Student: Which surface of the target does this antibody Fv cover?

The target is Pseudonocardia RNA polymerase sigma factor SigM: MTTVDRPPRPAAPDLDEVFRRYADRLWSVALRMLGDPGEAEDAVQEAFLAALRSPGFRGDAAAGTWLHRILVNGCVDRIRAAGRRRGHTRSTTPAVASDPAGRLVTRLAVDEALARLPADQRAAVVLVDGLGYSVAETAAIVGVPPGTIKSRCARGRRRLAGFLGHLREDDR

The starting design is: VH: QVQLVQSGAEVKKPGASVKVSCKASGYTFDDYNLHWVRQAPGQGLEWMGRINISSGIKKYAPRLQDRVTMTRDTSTSTVYMELSSLRSEDTAVYYCARSLFFSFDYWGQGTTVTVSS VL: DVVMTQSPLSLPVTLGQPASISCKSSQSSLYYNVNNNLNWFQQRPGQSPRRLIYEVSNRASGVPDRFSGSGSGTDFTLKISRVEAEDVGVYYCMQLGFYQATFGQGTRLEIK

A model of the two together, with the target as the first chain:
Amino acid sequence: MTTVDRPPRPAAPDLDEVFRRYADRLWSVALRMLGDPGEAEDAVQEAFLAALRSPGFRGDAAAGTWLHRILVNGCVDRIRAAGRRRGHTRSTTPAVASDPAGRLVTRLAVDEALARLPADQRAAVVLVDGLGYSVAETAAIVGVPPGTIKSRCARGRRRLAGFLGHLREDDR
Amino acid sequence: QVQLVQSGAEVKKPGASVKVSCKASGYTFDDYNLHWVRQAPGQGLEWMGRINISSGIKKYAPRLQDRVTMTRDTSTSTVYMELSSLRSEDTAVYYCARSLFFSFDYWGQGTTVTVSS
Amino acid sequence: DVVMTQSPLSLPVTLGQPASISCKSSQSSLYYNVNNNLNWFQQRPGQSPRRLIYEVSNRASGVPDRFSGSGSGTDFTLKISRVEAEDVGVYYCMQLGFYQATFGQGTRLEIK
């Protein structure tokens, strides 16, 4: 046997490096979807653990895309579960983070506005407007008709415009 | 059933602009994204950009982003691609394509744009 | 930026014989959130491109079973088990991500 008839197993990625490289982006996506920093961190870690447990995980281009899909699905599941338990007060204002470069404050302003959306509107806006999924793709991911995604996006966008305009007035 | 029908061939001079249309039928127009891809004579395929029909948000190839504009008209189920400041290397067949889950499932018939002095 | 490199660029094949086309990505797409949805398209002379393979190995509807896709990492392959006259054309690999698509240069398949 002198010839390998099947492709060699790809080398496992350095998972610490993969996590560090993607953590900011994945966390930002999760925060936009979940509206809570702790839940966002948990969702990212759960997605990473699910990728590690996958029998087909190969550590190539698929790893990043697959990790992203796991994260999105996990966030959608968390949003649905939270919606079923909803009785919480939504009046709590997140703590203001400071950043001398101003870049973190701007991202936090958007993330704070997203956090004030009803969970289902937030998911629709993040998937369509933030991640670039089509309405049909988002409908399949969320498990609702495309028309429902369209209406959630429309309402979510109107609320974001109001929140962001308000935040800009405060930032004068 | 699903069809993407593009506007007819165009001949333009350098420095002009061209606007190509892509009319969709056989599906719910604003449920999907549309892309533009071009092919210079004897060359390969080059992605130009896409438009999310529902949101109107566009992403353009960096090489073209200063010259390309994509718009849509949901009342006529039509996407437009406009390329300005035309050069001879913009001579190509321009295709629209529908995406679904990170693949192109339907393509238009192509629109030939010729840029010559 | 990701570059997709095909080989060979020209592929003369005897009718009825197998053909194999390679596509290599210049780097892992992990950094750019590019899906590993590698696609193969066929463009027959004078026609628009047609989807053959999506998600590395899934044949599109109406594509004969003599076409197959495989690959992992940065290396992907399209195989035609028995080339037929109708298979003449140019074959492209492509990755489509959230932000952009990248095509290989194309492989021209011809009958010897």

Tutor: It covers a largely helical surface and the loop from G132 to S134. All structures and binding outcomes here come from computation, and none is a measurement. Binder residues carry H: or L: for the heavy or light chain, target residues have no prefix, and numbering is sequential along each chain.

Student: The first round is H:S55N. What happens?

Tutor: The serine, in CDR-H2, only grazes D129 and R157. Predicted binding is improved, and the mutation enters the parent sequence, the best design so far. The asparagine hydrogen-bonds to D129, probably thanks to its longer reach, and the pose shifts so that H:F101 meets A140.

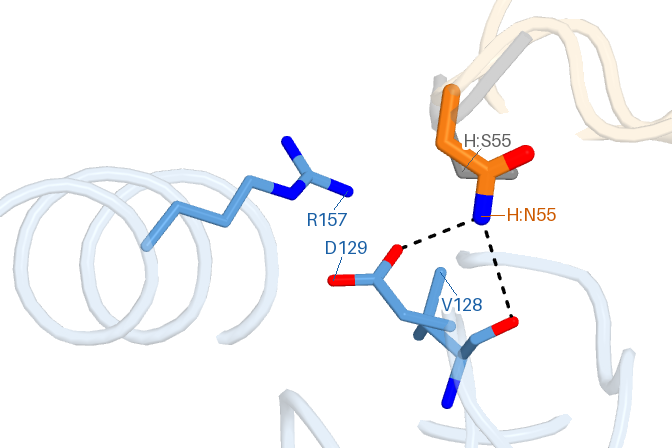
H:S55N is shown near V128, D129 and R157, with the old side chain gray, the new one orange and target residues blue. Dashes in these pictures mark polar contacts in a single prediction; some don't hold up in repeat predictions, and the text doesn't count them.

Student: What about L:Y31V in CDR-L1?

Tutor: The tyrosine's backbone hydrogen-bonds to Y22. Predicted binding is essentially unchanged, so the parent sequence stays. In a shifted pose, valine merely brushes Y22 and R25, suggesting that the bond contributes little.

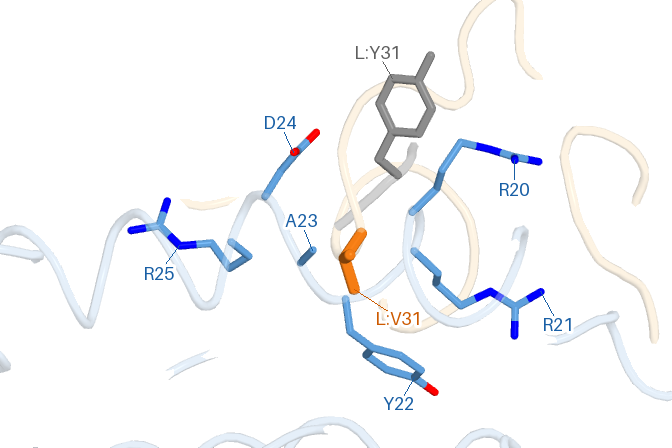
L:Y31V is shown beside the target stretch from R20 to R25.

Student: And H:N33Q with H:F102W?

Tutor: H:N33 hydrogen-bonds to the G132 backbone and rests on S134, while H:F102 skims R69 and E137. Predicted affinity holds about level, and neither is kept. Glutamine preserves both contacts, and tryptophan lies against R25, H68 and Y133. The shifted pose loses salt bridges from H:D30 to K150 and L:E55 to R69, perhaps cancelling the added packing.

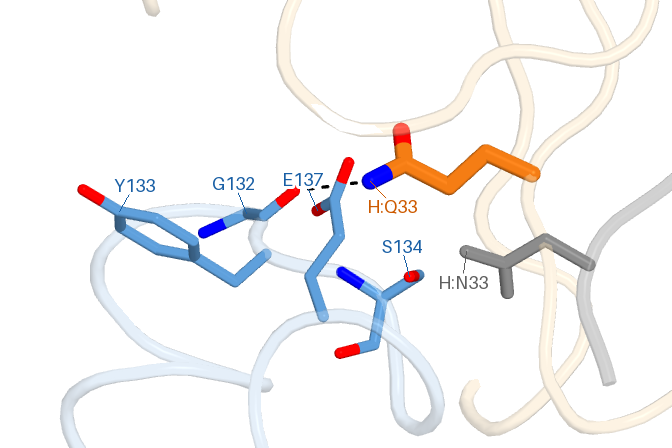
H:N33Q is shown with G132, Y133, S134 and E137.

Student: How do H:N33D, L:N36H and L:F98Y fare together?

Tutor: H:N33 holds the G132 backbone, L:N36 touches T65, and L:F98 sits against H68 and Y133. The predicted loss is large, and the set is dropped. No reliable pose emerges, so the cause is uncertain, though aspartate cannot replace asparagine as a donor to a backbone carbonyl.

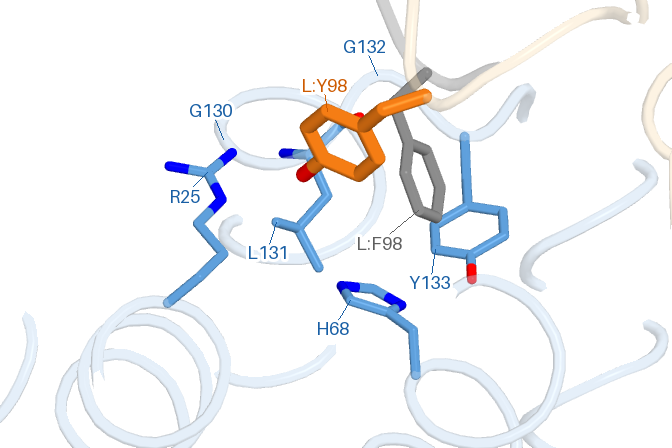
L:F98Y is laid onto the parent pose near R25, H68, L131 and Y133.

Student: What does L:Y32F do?

Tutor: The tyrosine lightly touches Y22 and G64. Predicted binding hardly moves, and the parent sequence stands. Phenylalanine grazes D24 and R25 in a shifted pose, so the hydroxyl seems dispensable at this stage.

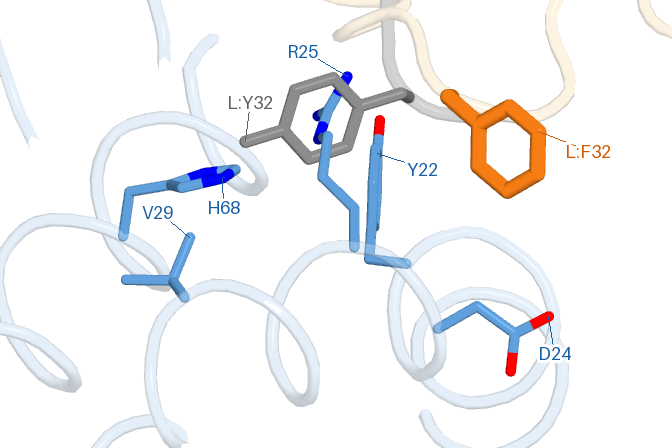
L:Y32F is shown with Y22, D24 and R25.

Student: Suppose CDR-H2 takes H:N55R and H:I57R?

Tutor: Both old residues meet D129, the asparagine by a hydrogen bond and the isoleucine by packing. The pair is predicted to impair binding severely and is discarded. There is no trustworthy pose to inspect. Arginines might seem suited to an aspartate, but two could be too bulky here or be repelled by nearby R157.

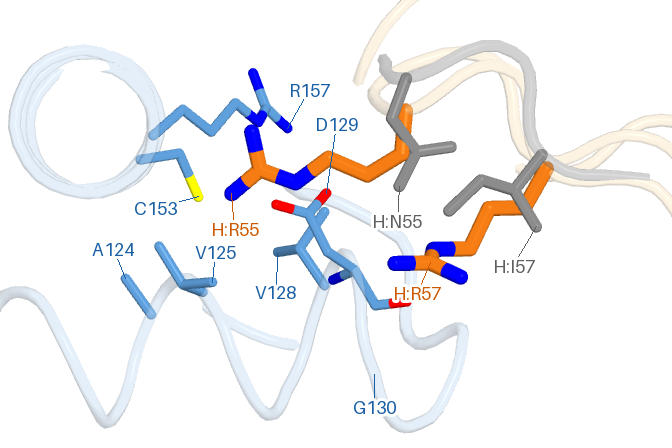
H:N55R and H:I57R are laid onto the parent pose near V128, D129 and R157.

Student: What comes of H:D31W with H:F102D?

Tutor: H:D31 forms a salt bridge with K150, touches V135, and bonds through its backbone to S134, V135 and A136. H:F102 has only glancing contacts. There is no clear predicted gain or loss, so neither carries forward. Tryptophan keeps the backbone bonds and trades the salt bridge for packing against P146, while H:D102 pairs with R25. Bonds that need no particular side chain may explain the tolerance.

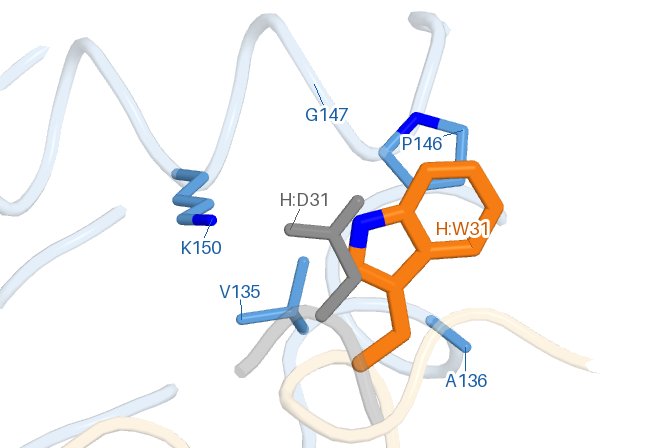
H:D31W is shown with V135, A136, P146 and K150.

Student: And the light-chain set L:Y32L, L:N37S and L:E55W?

Tutor: L:Y32 brushes Y22 and G64, L:N37 brushes T65 and R69, and L:E55 makes a salt bridge with R69. Predicted affinity decreases, so the parent sequence stays. The pose shifts, leucine and serine find no stable partner, and tryptophan just reaches A61, A62 and T65. The missing bridge is probably not the whole explanation, since it also disappears in neutral rounds.

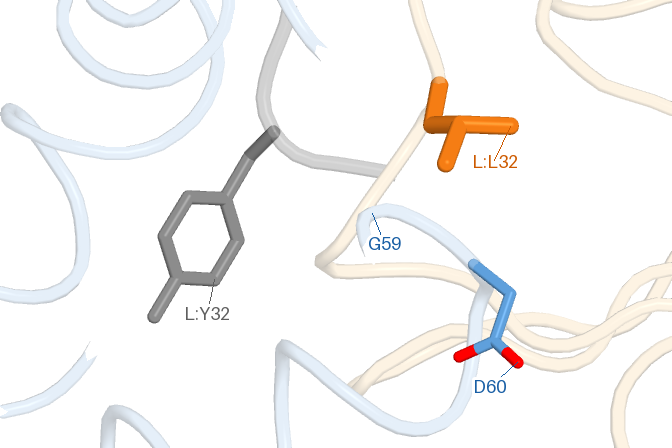
L:Y32L is shown near G59 and D60, with the parent laid onto the variant's pose.

Student: What about H:D31M, H:N33S and H:N55D?

Tutor: The old side chains bond to K150, the G132 backbone and D129, respectively. Predicted binding is sharply reduced, and all three are left behind. Without a dependable pose, blame is hard to assign, but H:D55 would plausibly replace a hydrogen bond to D129 with repulsion.

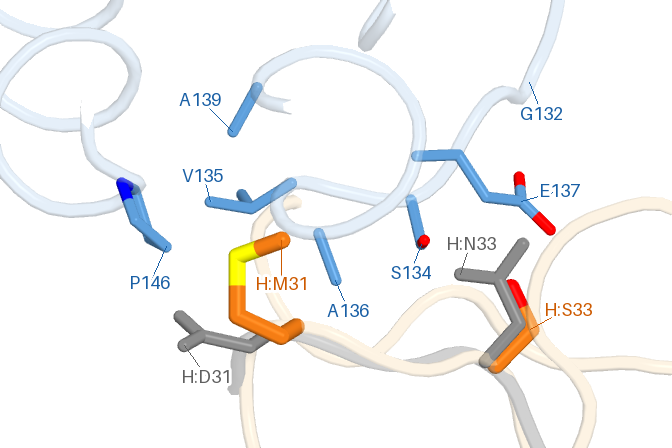
H:D31M and H:N33S are laid onto the parent pose near G132, S134, V135 and A136.

Student: How does H:S54Y with H:L100Y turn out?

Tutor: The serine scarcely reaches V128, V135 and R157, and the leucine grazes E137. This pair is expected to help, and both join the parent sequence. In a shifted pose, H:Y54 lies against V135, K150, C153 and R157 and hydrogen-bonds to the K150 backbone. H:Y100 covers A136 and E137. Both rings appear to fill underused space, though their shares cannot be separated.

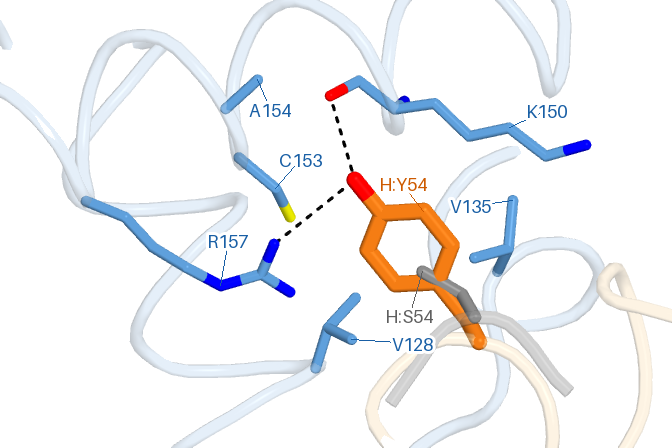
H:S54Y is shown with V128, V135, K150, C153 and R157.

Student: What happens with H:R50W?

Tutor: The arginine now makes only faint contact with G132. Predicted binding is about the same, and the mutation is not kept. Tryptophan rests on G132, but H:N52 loses its hydrogen bond to the Y133 backbone, possibly an even trade.

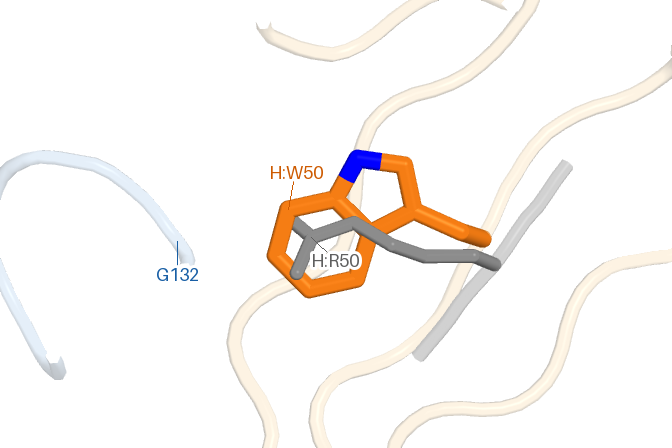
H:R50W is shown beside G132.

Student: And H:S99E, L:L30G and L:N37D together?

Tutor: H:S99 skims E137, and neither light-chain residue has a steady contact. Predicted affinity increases, so all three enter the parent sequence. L:D37 forms a salt bridge with R25, L:G30 brushes D24, and L:Y31 gains contacts with D24 and W27. The bridge and a more flexible CDR-L1 may outweigh the awkward placement of H:E99 near the like-charged E137.

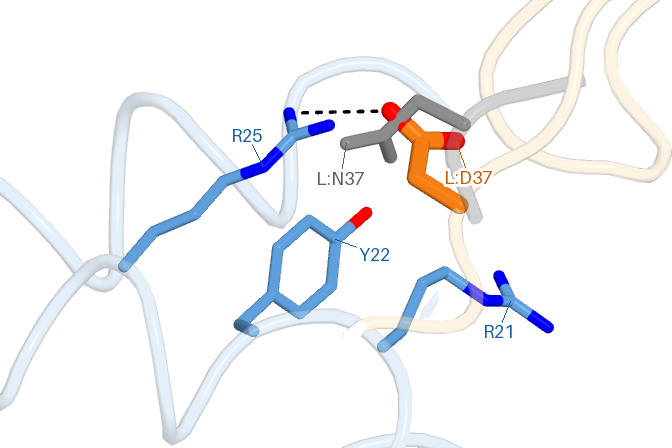
L:N37D is shown with R21, Y22 and R25.

Student: What if H:Y54S, H:E99S and L:D37N restore three starting residues?

Tutor: H:Y54 fills the patch between V128, K150 and R157, H:E99 sits near E137, and L:D37 pairs with R25. The reversal is expected to hurt and is not adopted. The pose shifts, and all three replacements make only slight contact. Losing the ring and the bridge probably costs more than any relief from repulsion returns.

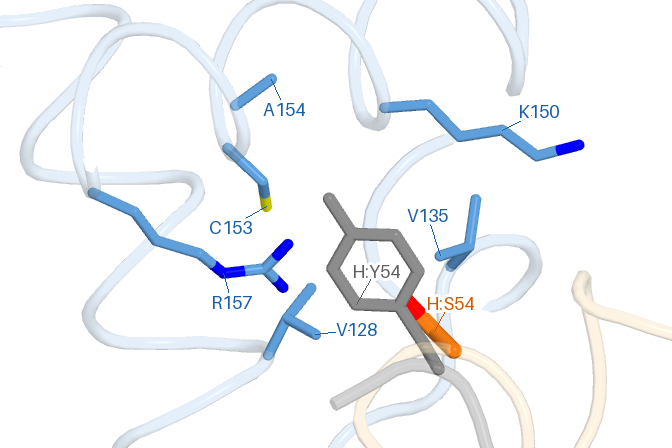
H:Y54S is shown with V128, V135, K150, C153 and R157.

Student: How about H:Y32L, H:Y100L and L:Y54A?

Tutor: H:Y32 rests on A136, H:Y100 covers A136 and E137, and the framework residue L:Y54 grazes A61. The result is a predicted loss, so the tyrosines stay. H:L32 still meets A136, but H:L100 hardly reaches E137 and L:A54 has no lasting contact. Thinner packing at H:100 is a plausible cause, though it is not isolated.

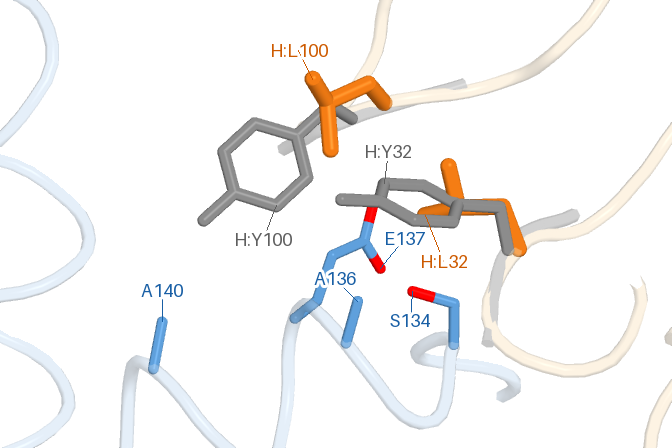
H:Y32L and H:Y100L are shown with S134, A136, E137 and A140.

Student: What does L:N35W do alone?

Tutor: The asparagine bonds to D24 through its backbone and to R25 through its side chain. Predicted binding is reduced, and the parent sequence stands. Tryptophan leans on R20 and R21 instead, while L:E55 loses a bond to R21 and L:N58 loses its packing against A61. Bulk seems a poor substitute for these hydrogen bonds.

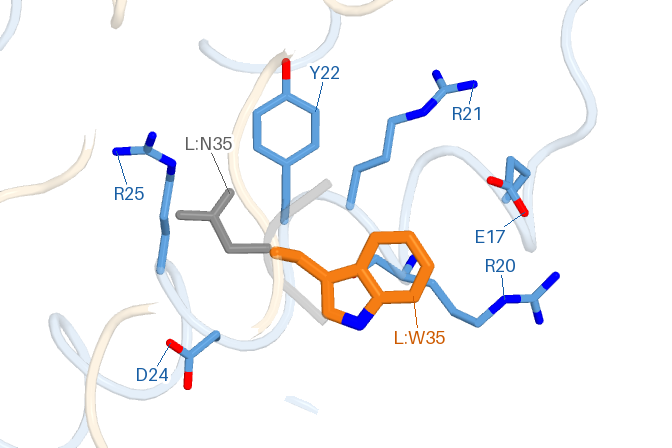
L:N35W is shown with R20, R21, D24 and R25.

Student: And L:F98L in CDR-L3?

Tutor: The phenylalanine nestles against R25, S28, L131 and Y133. Predicted affinity is roughly unchanged, and the mutation is not taken up. Leucine only brushes R25 and L131, so the contacts do not explain why the swap is tolerated.

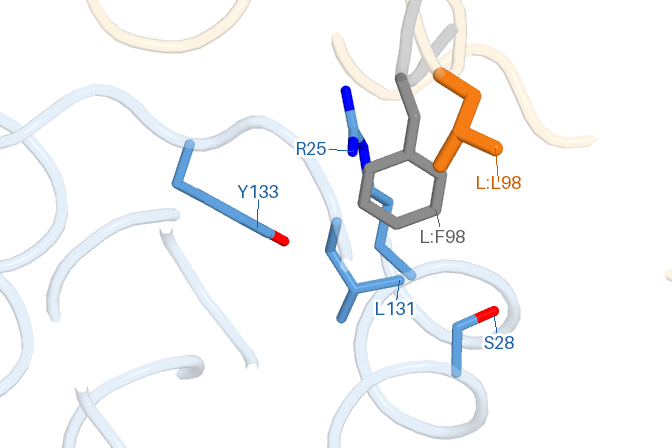
L:F98L is shown with R25, S28, L131 and Y133.

Student: What about H:N52I with L:N35D?

Tutor: H:N52 lightly touches V128, G132 and Y133, and L:N35 bonds to D24 and R25. The pair is predicted to impair binding and is dropped. Isoleucine rests on G132, but H:R50 loses a hydrogen bond to that residue's backbone. Aspartate forms a salt bridge with R25 but no longer bonds to D24, which may repel it. Either mutation could be responsible.

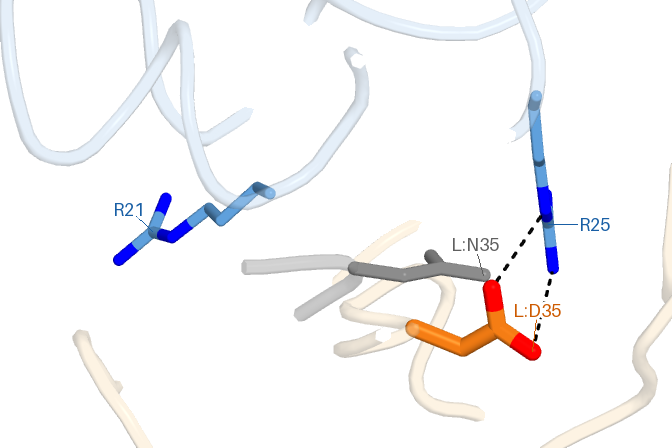
L:N35D is shown near R21 and R25, with the parent laid onto the variant's pose.

Student: Which design is best overall?

Tutor: The one carrying H:S54Y, H:S55N, H:S99E, H:L100Y, L:L30G and L:N37D. Its predicted binding is greatly improved over the start, and its interface is modelled with confidence.

Its sequence is: VH: QVQLVQSGAEVKKPGASVKVSCKASGYTFDDYNLHWVRQAPGQGLEWMGRINIYNGIKKYAPRLQDRVTMTRDTSTSTVYMELSSLRSEDTAVYYCAREYFFSFDYWGQGTTVTVSS VL: DVVMTQSPLSLPVTLGQPASISCKSSQSSGYYNVNNDLNWFQQRPGQSPRRLIYEVSNRASGVPDRFSGSGSGTDFTLKISRVEAEDVGVYYCMQLGFYQATFGQGTRLEIK

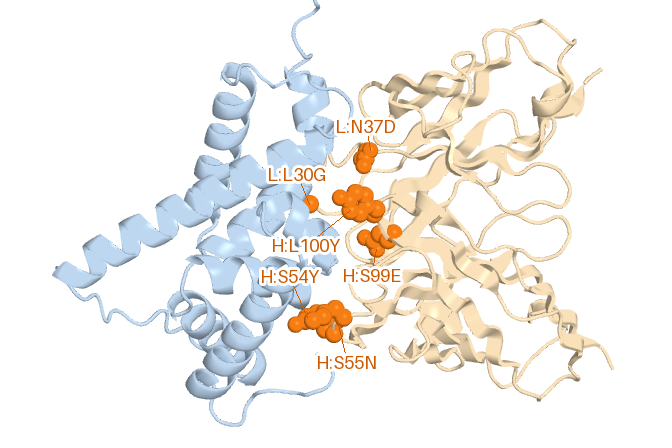
The whole complex is shown with the target pale blue, the binder pale orange and side chains that differ from the start as orange spheres.

Student: So what does this target want from a binder?

Tutor: On the heavy chain, the predictions favor hydrogen bonds from H:N33, H:R50 and the H:D31 backbone to the stretch from G132 to A136. Around these, they favor a neutral amide at H:55 facing D129, a tyrosine at H:54 against V135, K150 and R157, and aromatic rings at H:100 and H:101 over the helix bearing E137.

On the light chain, they favor a CDR-L1 whose backbone bonds to D24, with asparagine at L:35 and an acid at L:37 addressing R25. Only the preferences at H:55 and L:35 rest on single mutations; the others are inferred from grouped mutations or contacts.

They disfavor tryptophan at L:35 and combinations that put a charge at H:55, shorten or acidify H:N33, or strip away the interface tyrosines. Extra bulk alone, as at H:50, brings no predicted gain.